# A helical minibinder against a fungal Cx9C protein

The target, mitochondrial Cx9C motif-containing protein 4 from Agaricomycetes (possibly one domain of it): MPSKPACQAEACDLQSCLNKHAYQPEKCDTVLRQLYECCDKFHTETSGSGESSACPQHSVVQRWLRNHPKGGA

The starting binder, of 90 residues: SKEEIEKQIKILISTLSSFNEKIAEKVKSAFEDFLKGGDPDEAARKVKKIFKELLEENDKSGGSSEELKEKIDRLELLFLLVFQNLREYL

The predicted pose of the binder on its target:
């Protein structure tokens, strides 16, 4: 039986941010990063075989994270 | 809600149509199937496959920009989020 979607809470946070910023994902990079970090962990833990409706493919997640490293804290 | 979701879908489909009308039609069809009581997990798989095709066509046509790939990846994510929101209305 499939588990409920991993990272659903992070996806909900991203949806709220997108609604607030009129569909401009560039203004939601912090929340988007949180989702993609969750999705990267999920894909790693499931060895790439898990699927979540909240998560893009692992390669897409890794490409985004590579291209958008977290700056200083 | 439901009105914000419909607005988001319209914007996303319009963006895809200016990009690749064939791809936009496929995504619209997958979305319509979902609205008729389809499985949201299946709809998400269809959309992911369609966007994979778009990325492959873009690479073949000499589109090399990382910005374009990132834009396409973000559109895929936005469609996935829309499908999650619509589950509450179905």
């Amino acid at each position: 039986m499939p588990s409920k979607p991993a990272c659903q809470a992070e996806a909900c946070d991203l949806q709220s941010c997108l609604n607030k910023h009129a569909y401009q994902p560039e203004k939601c990079d912090t929340v988007l990063r949180q989702l993609y970090e969750c999705c990267d962990k999920f894909h790693t833990e499931t060895s790439g075989s898990g699927e979540s409706s909240a998560c893009p493919q692992h390669s897409v997640v890794q490409r985004w994270l590579r291209n958008h490293p977290k700056g200083g804290a | 809600s439901k009105e914000e979701i419909e607005k988001q879908i319209k914007i996303l489909i319009s963006t895809l149509s200016s990009f690749n009308e064939k791809i936009a039609e496929k995504v619209k069809s997958a979305f319509e199937d979902f609205l008729k009581g389809g499985d949201p997990d299946e709809a998400a798989r269809k959309v992911k496959k369609i966007f994979k095709e778009l990325l492959e066509e873009n690479d073949k046509s000499g589109g090399s920009s990382e910005e374009l790939k990132e834009k396409i990846d973000r559109l895929e994510l936005l469609f996935l989020l829309v499908f999650q929101n619509l589950r509450e209305y179905l």

All structures and outcomes here were computed, and none was tested by experiment.

In the starting model, the binder's fourth helix lay across a largely nonpolar target surface that included A11, L14, L18, Y23, P25 and Y36. Its third helix met the target loop around E51 to P56, and its first reached target N19 and Y23. Each candidate was compared with the reference, the best design up to that point.

## The target loop and the nonpolar face

The first candidate was K48R+R87K. Binder K48 hydrogen-bonded to the backbone of target S52 and C55 and rested against P56, while binder R87 grazed target P5 and S53. Predicted binding decreased, and the pair was dropped. No reliable placement emerged for the binder. Arginine keeps the charge, but its broad guanidinium may have fitted the loop less well than lysine's compact amine; R87K could also have contributed.

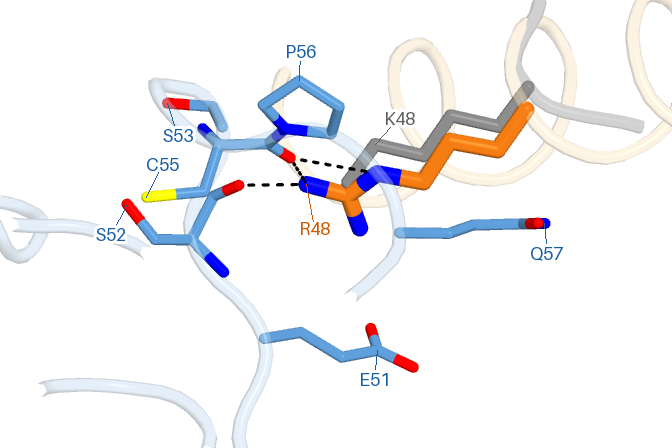
Binder K48R beside target E51, S52, C55 and P56, with the old side chain gray, the new one orange and target residues blue. Only one of the repeated predictions is pictured each time, with dashes for its possible hydrogen bonds; the text follows the consensus of the predictions, so the two can differ.

In L78F+N85Q, both on the fourth helix, the leucine had touched target L18, Y23 and P25, and the asparagine had hydrogen-bonded to target Q15. The modelled complex was stabilized, and this became the reference. F78 lay against L18 and P25, and Q85 touched Q15 without the hydrogen bond; binder R74 lost its salt bridge to target D29. The larger ring plausibly covered the nonpolar patch better, although the replacements were not separated.

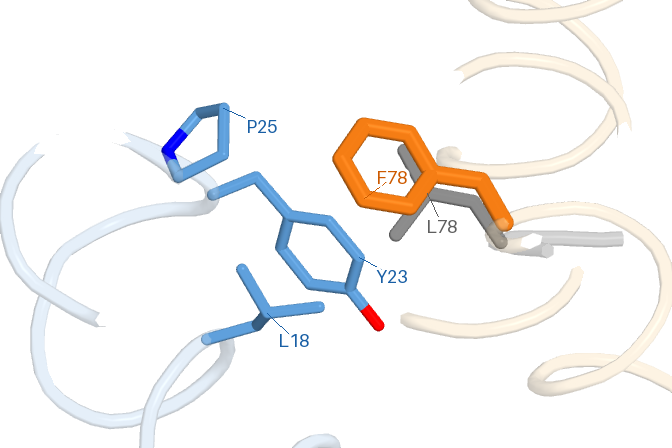
Binder L78F with target L18, Y23 and P25.

Next came D41N+Q84L. Binder D41 only brushed target S53, whereas binder Q84 hydrogen-bonded to it and touched A54. Predicted affinity was essentially conserved, so the reference stayed. N41 remained marginal, and L84 leaned on both target residues, perhaps making up in nonpolar contact for the lost bond.

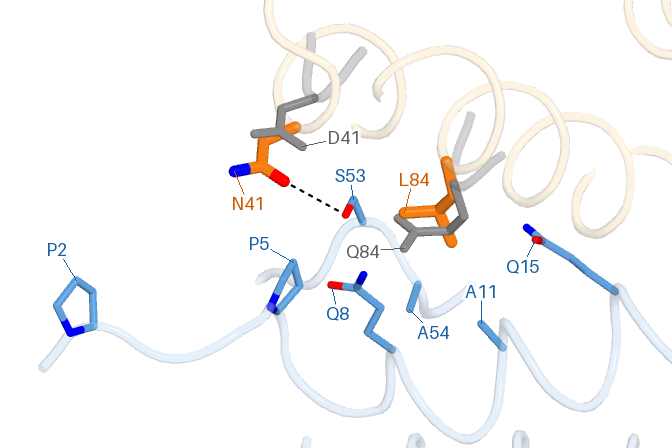
Binder Q84L and D41N near target residues including S53 and A54.

## The rim of the interface

E70G+R87V changed opposite ends of the fourth helix, where E70 hydrogen-bonded to target H68 and R87 skimmed target P5, Q8 and S53. Predicted binding fell sharply, and neither replacement was kept. The binder could not be positioned with confidence. Glycine and valine both favor helices less than the residues they replaced, which may have mattered as much as the lost contacts.

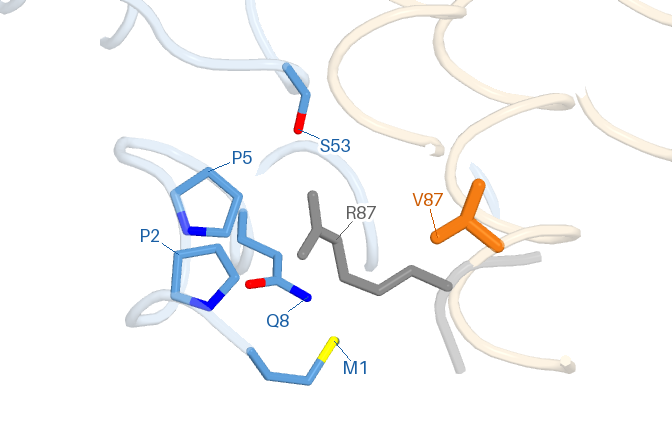
Binder R87V, laid onto the reference pose, near target P5, Q8 and S53.

E4A+L55F involved binder E4, which had no consistent target partner, and binder L55, which touched target R63. The modelled complex was about as stable as before, and the reference stood. A4 stayed clear of the target, F55 still met R63, and binder R45 came against target E51. The ring apparently offered little that leucine had not.

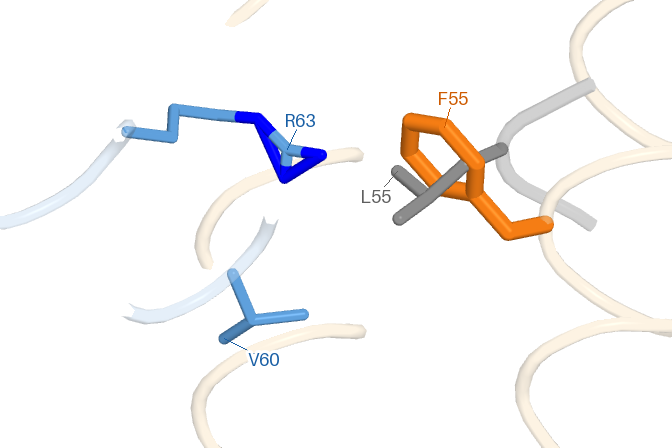
Binder L55F with target V60 and R63.

In Q8R+P40I, the binder's glutamine lay against target Y23, while the proline, in the third helix, made no lasting target contact. Predicted affinity improved, and both were carried forward. R8 stayed on Y23 and I40 grazed target S53; binder E76 also gained contact with target Q57, and F78 with Y23. Arginine can stack on an aromatic ring, but a subtle reseating of the binder was an equally plausible cause.

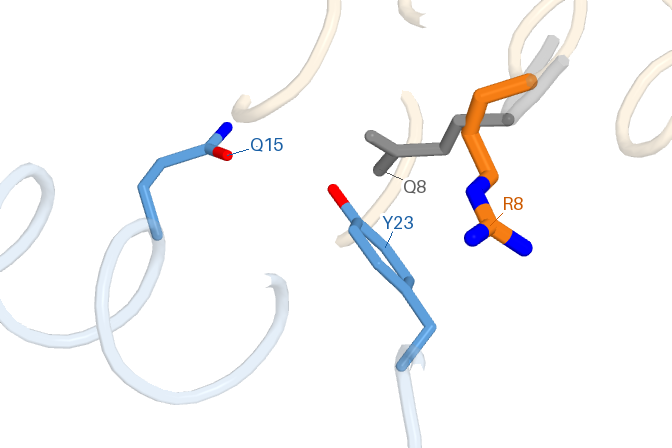
Binder Q8R with target Q15 and Y23.

K48Y+E70L replaced the binder lysine that held the backbone of the target loop, along with the glutamate, now only skirting target N67 and H68. Predicted binding dropped steeply, and the candidate was discarded. There was no trustworthy complex to inspect. A rigid tyrosine probably could not reproduce the amine's hydrogen bonds, though leucine at the polar rim may have shared responsibility.

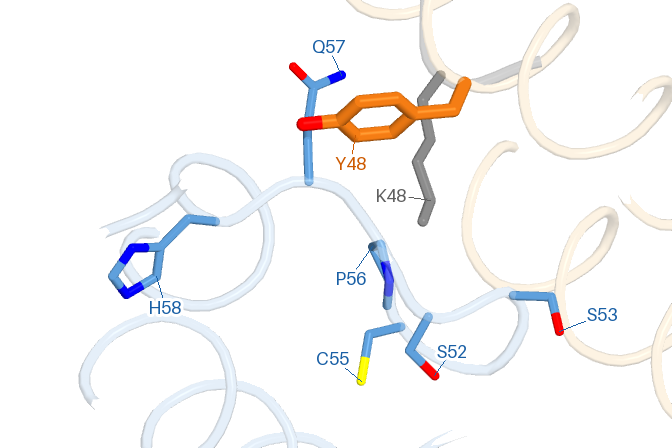
Binder K48Y, laid onto the reference pose, beside target S52, C55, P56 and Q57.

R8L+E70Q altered the binder's contact with target Y23 and its glancing approach to N67 and H68. When modelled, the complex was largely unaffected, and the reference was retained. L8 still lay on Y23, and Q70 brushed N67. Neither charge therefore seemed essential.

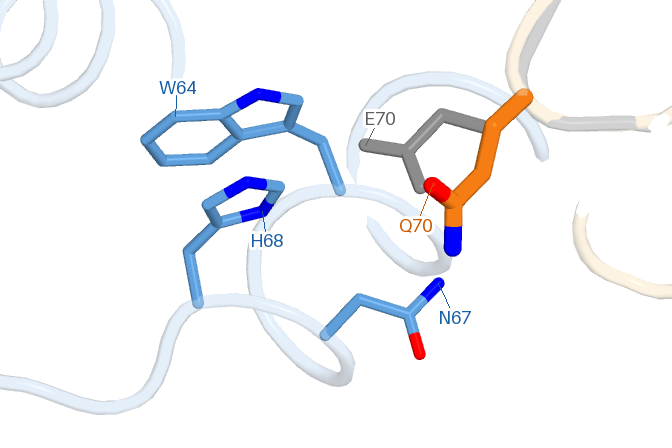
Binder E70Q near target W64, N67 and H68.

E70N+D73I shortened that same rim residue and removed binder D73, which touched target V60 and formed a salt bridge with R63. Predicted affinity was severely compromised, so the pair went no further. The binding mode became uncertain. Isoleucine cannot pair with arginine, making the missing salt bridge a likely cause, but asparagine's poor helix propensity could have added to it.

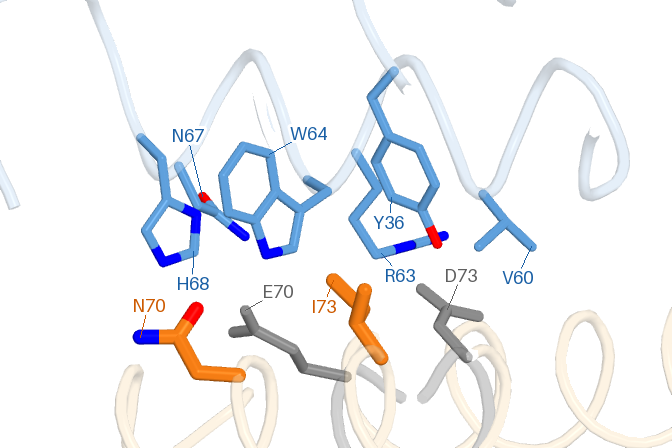
Binder D73I and E70N near target V60, R63, N67 and H68.

With E66L+E70Y, the binder residues concerned were E66, hydrogen-bonded to target N67, and the lightly engaged E70. Computed binding decreased greatly, and the reference was unchanged. No convincing arrangement of the chains was found. Two bulky, less polar side chains may have suited this exposed edge badly. Of the replacements at 70, only glutamine, closest to glutamate in shape, appeared in a tolerated candidate, although each came with another change.

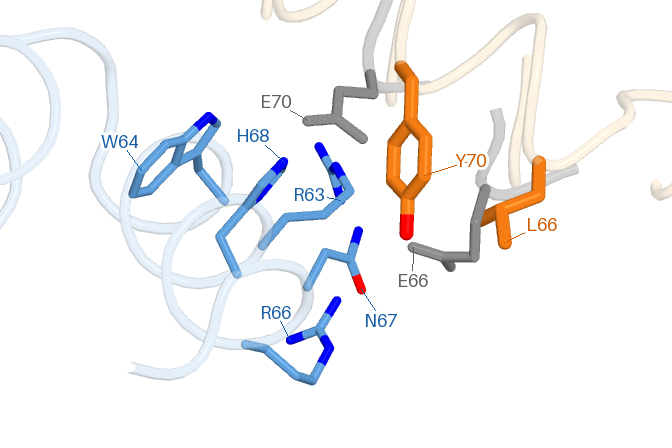
Binder E70Y and E66L, laid onto the reference pose, near target R63, N67 and H68.

E66K+L81I reversed the charge on the binder's partner for target N67 and changed the leucine lying against target A11, L14 and Q15. Modelled stability hardly moved, and neither was adopted. K66 touched N67 without a hydrogen bond, and I81 kept the leucine's neighbors but lost a backbone hydrogen bond to Q15. Both bonds appeared dispensable, and an aliphatic residue of equal size seemed adequate at 81.

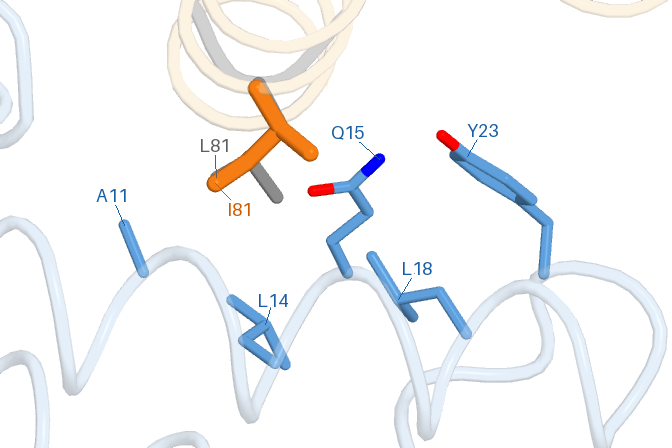
Binder L81I with target A11, L14, Q15 and L18.

In F31Y+K69Q, the second-helix phenylalanine had no regular target contact, while the lysine sat against target R63, positive charge beside positive charge. Predicted affinity improved, giving a new reference. Y31 stayed off the interface and Q69 still touched R63. Hydrogen bonds from binder E66 to target N67 and from the K48 backbone to target Q57 disappeared. Relief of repulsion was the likeliest explanation, though Y31 might have helped through the fold.

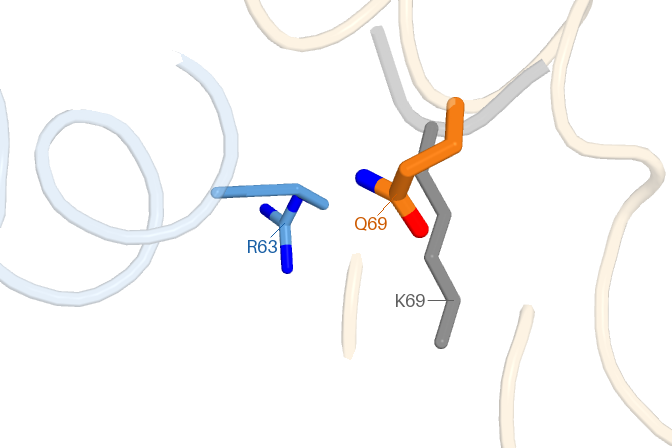
Binder K69Q beside target R63.

## The middle of the fourth helix and its neighbors

E76K+L81K put lysines at two binder positions. E76 had touched target P56 and hydrogen-bonded to both the side chain and backbone of Q57; L81 had covered target A11 and L14. Predicted binding decreased drastically, and the candidate was set aside. The model gave no dependable docking. Lysine cannot accept hydrogen bonds as glutamate does, and burying a charge at 81 should be costly, so either could have sufficed.

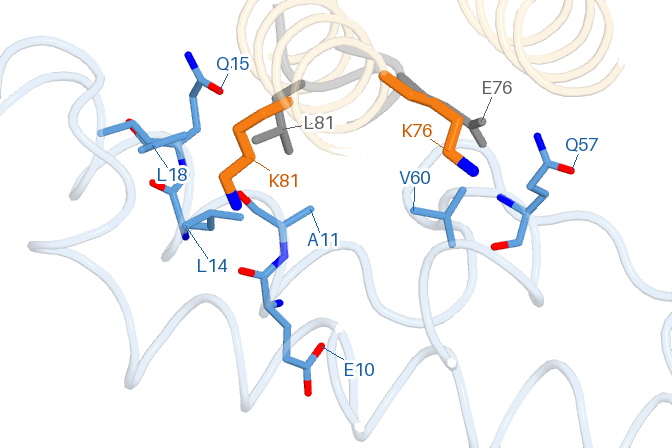
Binder L81K and E76K, laid onto the reference pose, near target A11, L14 and Q57.

R8I+L77V introduced beta-branched residues where binder R8 met target Y23 and binder L77 reached target L14, Y36 and P56. The modelled complex was destabilized, and the reference held. I8 kept Y23, which also gained a hydrogen bond from binder Q85, but V77 reached only P56. Since leucine had been tolerated at 8, the suspicion fell mainly on valine being too short to engage Y36.

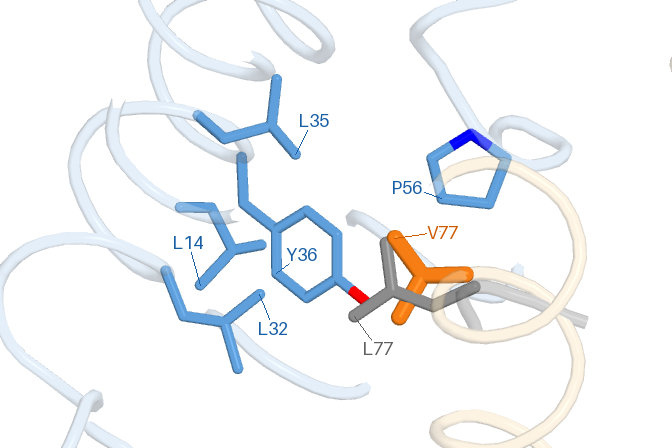
Binder L77V with target L14, Y36 and P56.

R74M+L77N changed the same leucine together with binder R74, which touched target P25 and was then salt-bridged to E26. Predicted affinity improved, and this candidate took over as the reference. M74 lay against target P25 and L32. N77 gave up L14 but kept Y36 and P56, adding a hydrogen bond to Y36. Methionine probably suited the nonpolar patch, while the amide could satisfy the tyrosine hydroxyl; their separate contributions remained unknown.

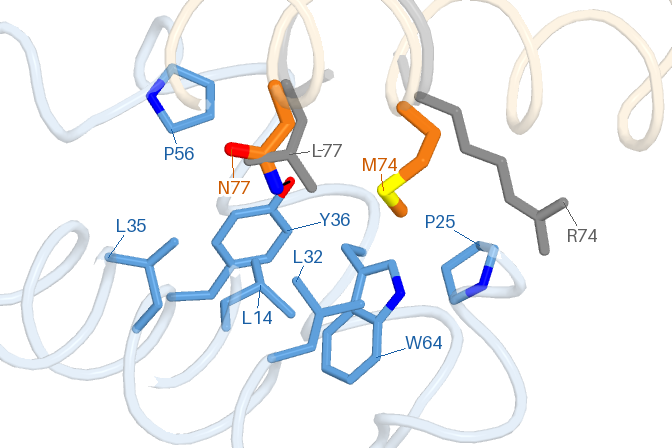
Binder L77N and R74M with target P25, L32, Y36 and P56.

K10D+F78L changed a first-helix lysine with no persistent target contact and restored leucine where the binder's phenylalanine spanned target L18, Y23 and P25. Computed binding declined, so F78 stayed. D10 remained away from the target, and L78 kept Y23 and P25 but lost L18. This agreed with the earlier hint that the ring filled the patch better, although aspartate may also have weakened its helix.

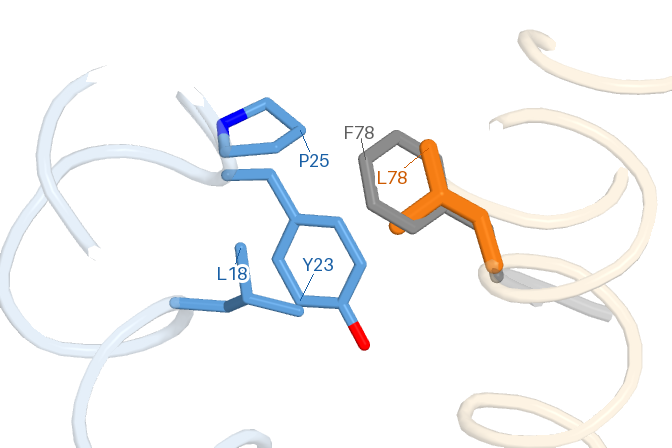
Binder F78L with target L18, Y23 and P25.

## The binder's contacts with the loop

K48M+K52H replaced two third-helix lysines. K48 was salt-bridged to target E51 besides bonding to the S52 and C55 backbone, whereas K52 just grazed target Q57. The modelled complex was strongly destabilized, and both lysines were retained. Its geometry could not be trusted. Methionine resembles lysine without the amine, suggesting that the charged tip mattered, in keeping with the other candidates that altered 48; none, however, changed it alone.

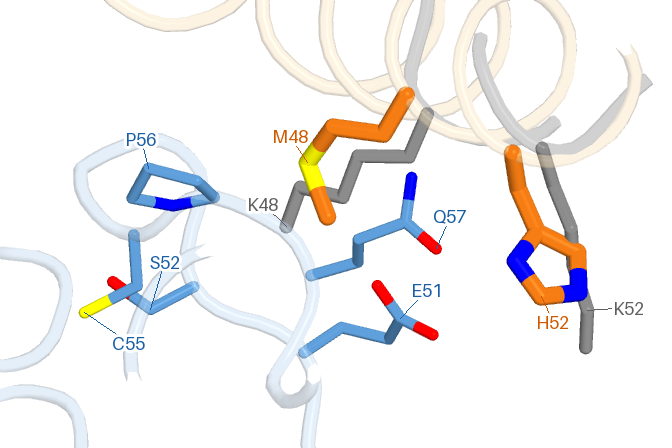
Binder K48M and K52H, laid onto the reference pose, beside target E51, S52, C55 and Q57.

E76D+Q84G shortened binder E76, hydrogen-bonded to target Q57, and binder Q84, hydrogen-bonded to the backbone of target S53. Predicted affinity was badly compromised, and the pair was rejected. Neither new residue held a target contact, and the binder shifted. Its K48 lost the bonds to S52 and C55, and its A44 left S53, while its L12 and E70 found target Y23 and W64. Aspartate presumably lacked the reach despite its charge, and glycine may have loosened the helix.

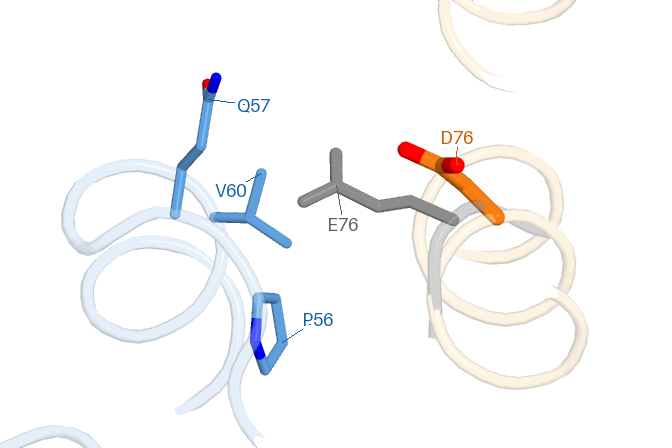
Binder E76D with target P56, Q57 and V60.

## The resulting complex

The best design came from the R74M+L77N candidate and carried Q8R+F31Y+P40I+K69Q+R74M+L77N+L78F+N85Q. Its interface was confidently modelled, and its predicted binding was far better than the starting binder's.

Its sequence: SKEEIEKRIKILISTLSSFNEKIAEKVKSAYEDFLKGGDIDEAARKVKKIFKELLEENDKSGGSSEELQEKIDMLENFFLLVFQQLREYL

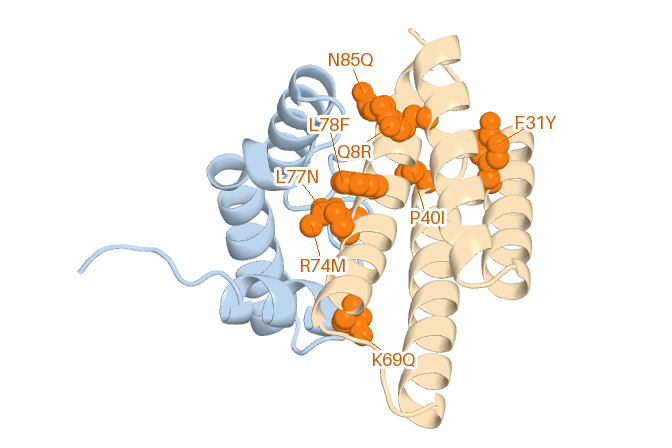
The whole final complex, with the target pale blue, the binder pale orange and side chains that differ from the start shown as orange spheres.

## What this target wants

Because replacements came in pairs, the preferences at single positions are inferences. The predictions favored a binder helix with nonpolar side chains toward the target's hydrophobic face: methionine at 74 against P25 and L32, phenylalanine at 78 across L18, Y23 and P25, and leucine or isoleucine at 81 over A11 and L14. Binder position 77 needed to reach target Y36, with a hydrogen-bonding asparagine in the best design.

Around that core, they favored precise polar partners: binder K48 for target E51 and the loop backbone, binder E76 for target Q57, and an acidic binder residue at 73, with a neutral one at 69, beside target R63. Binder position 8 accepted arginine or leucine against target Y23, and 70 was safest as glutamate or glutamine.

The changes to avoid, on these predictions, were replacing K48, shortening or reversing the charge of E76, removing the acid at 73, burying a charge at 81, and putting valine at 77 or glycine in the fourth helix.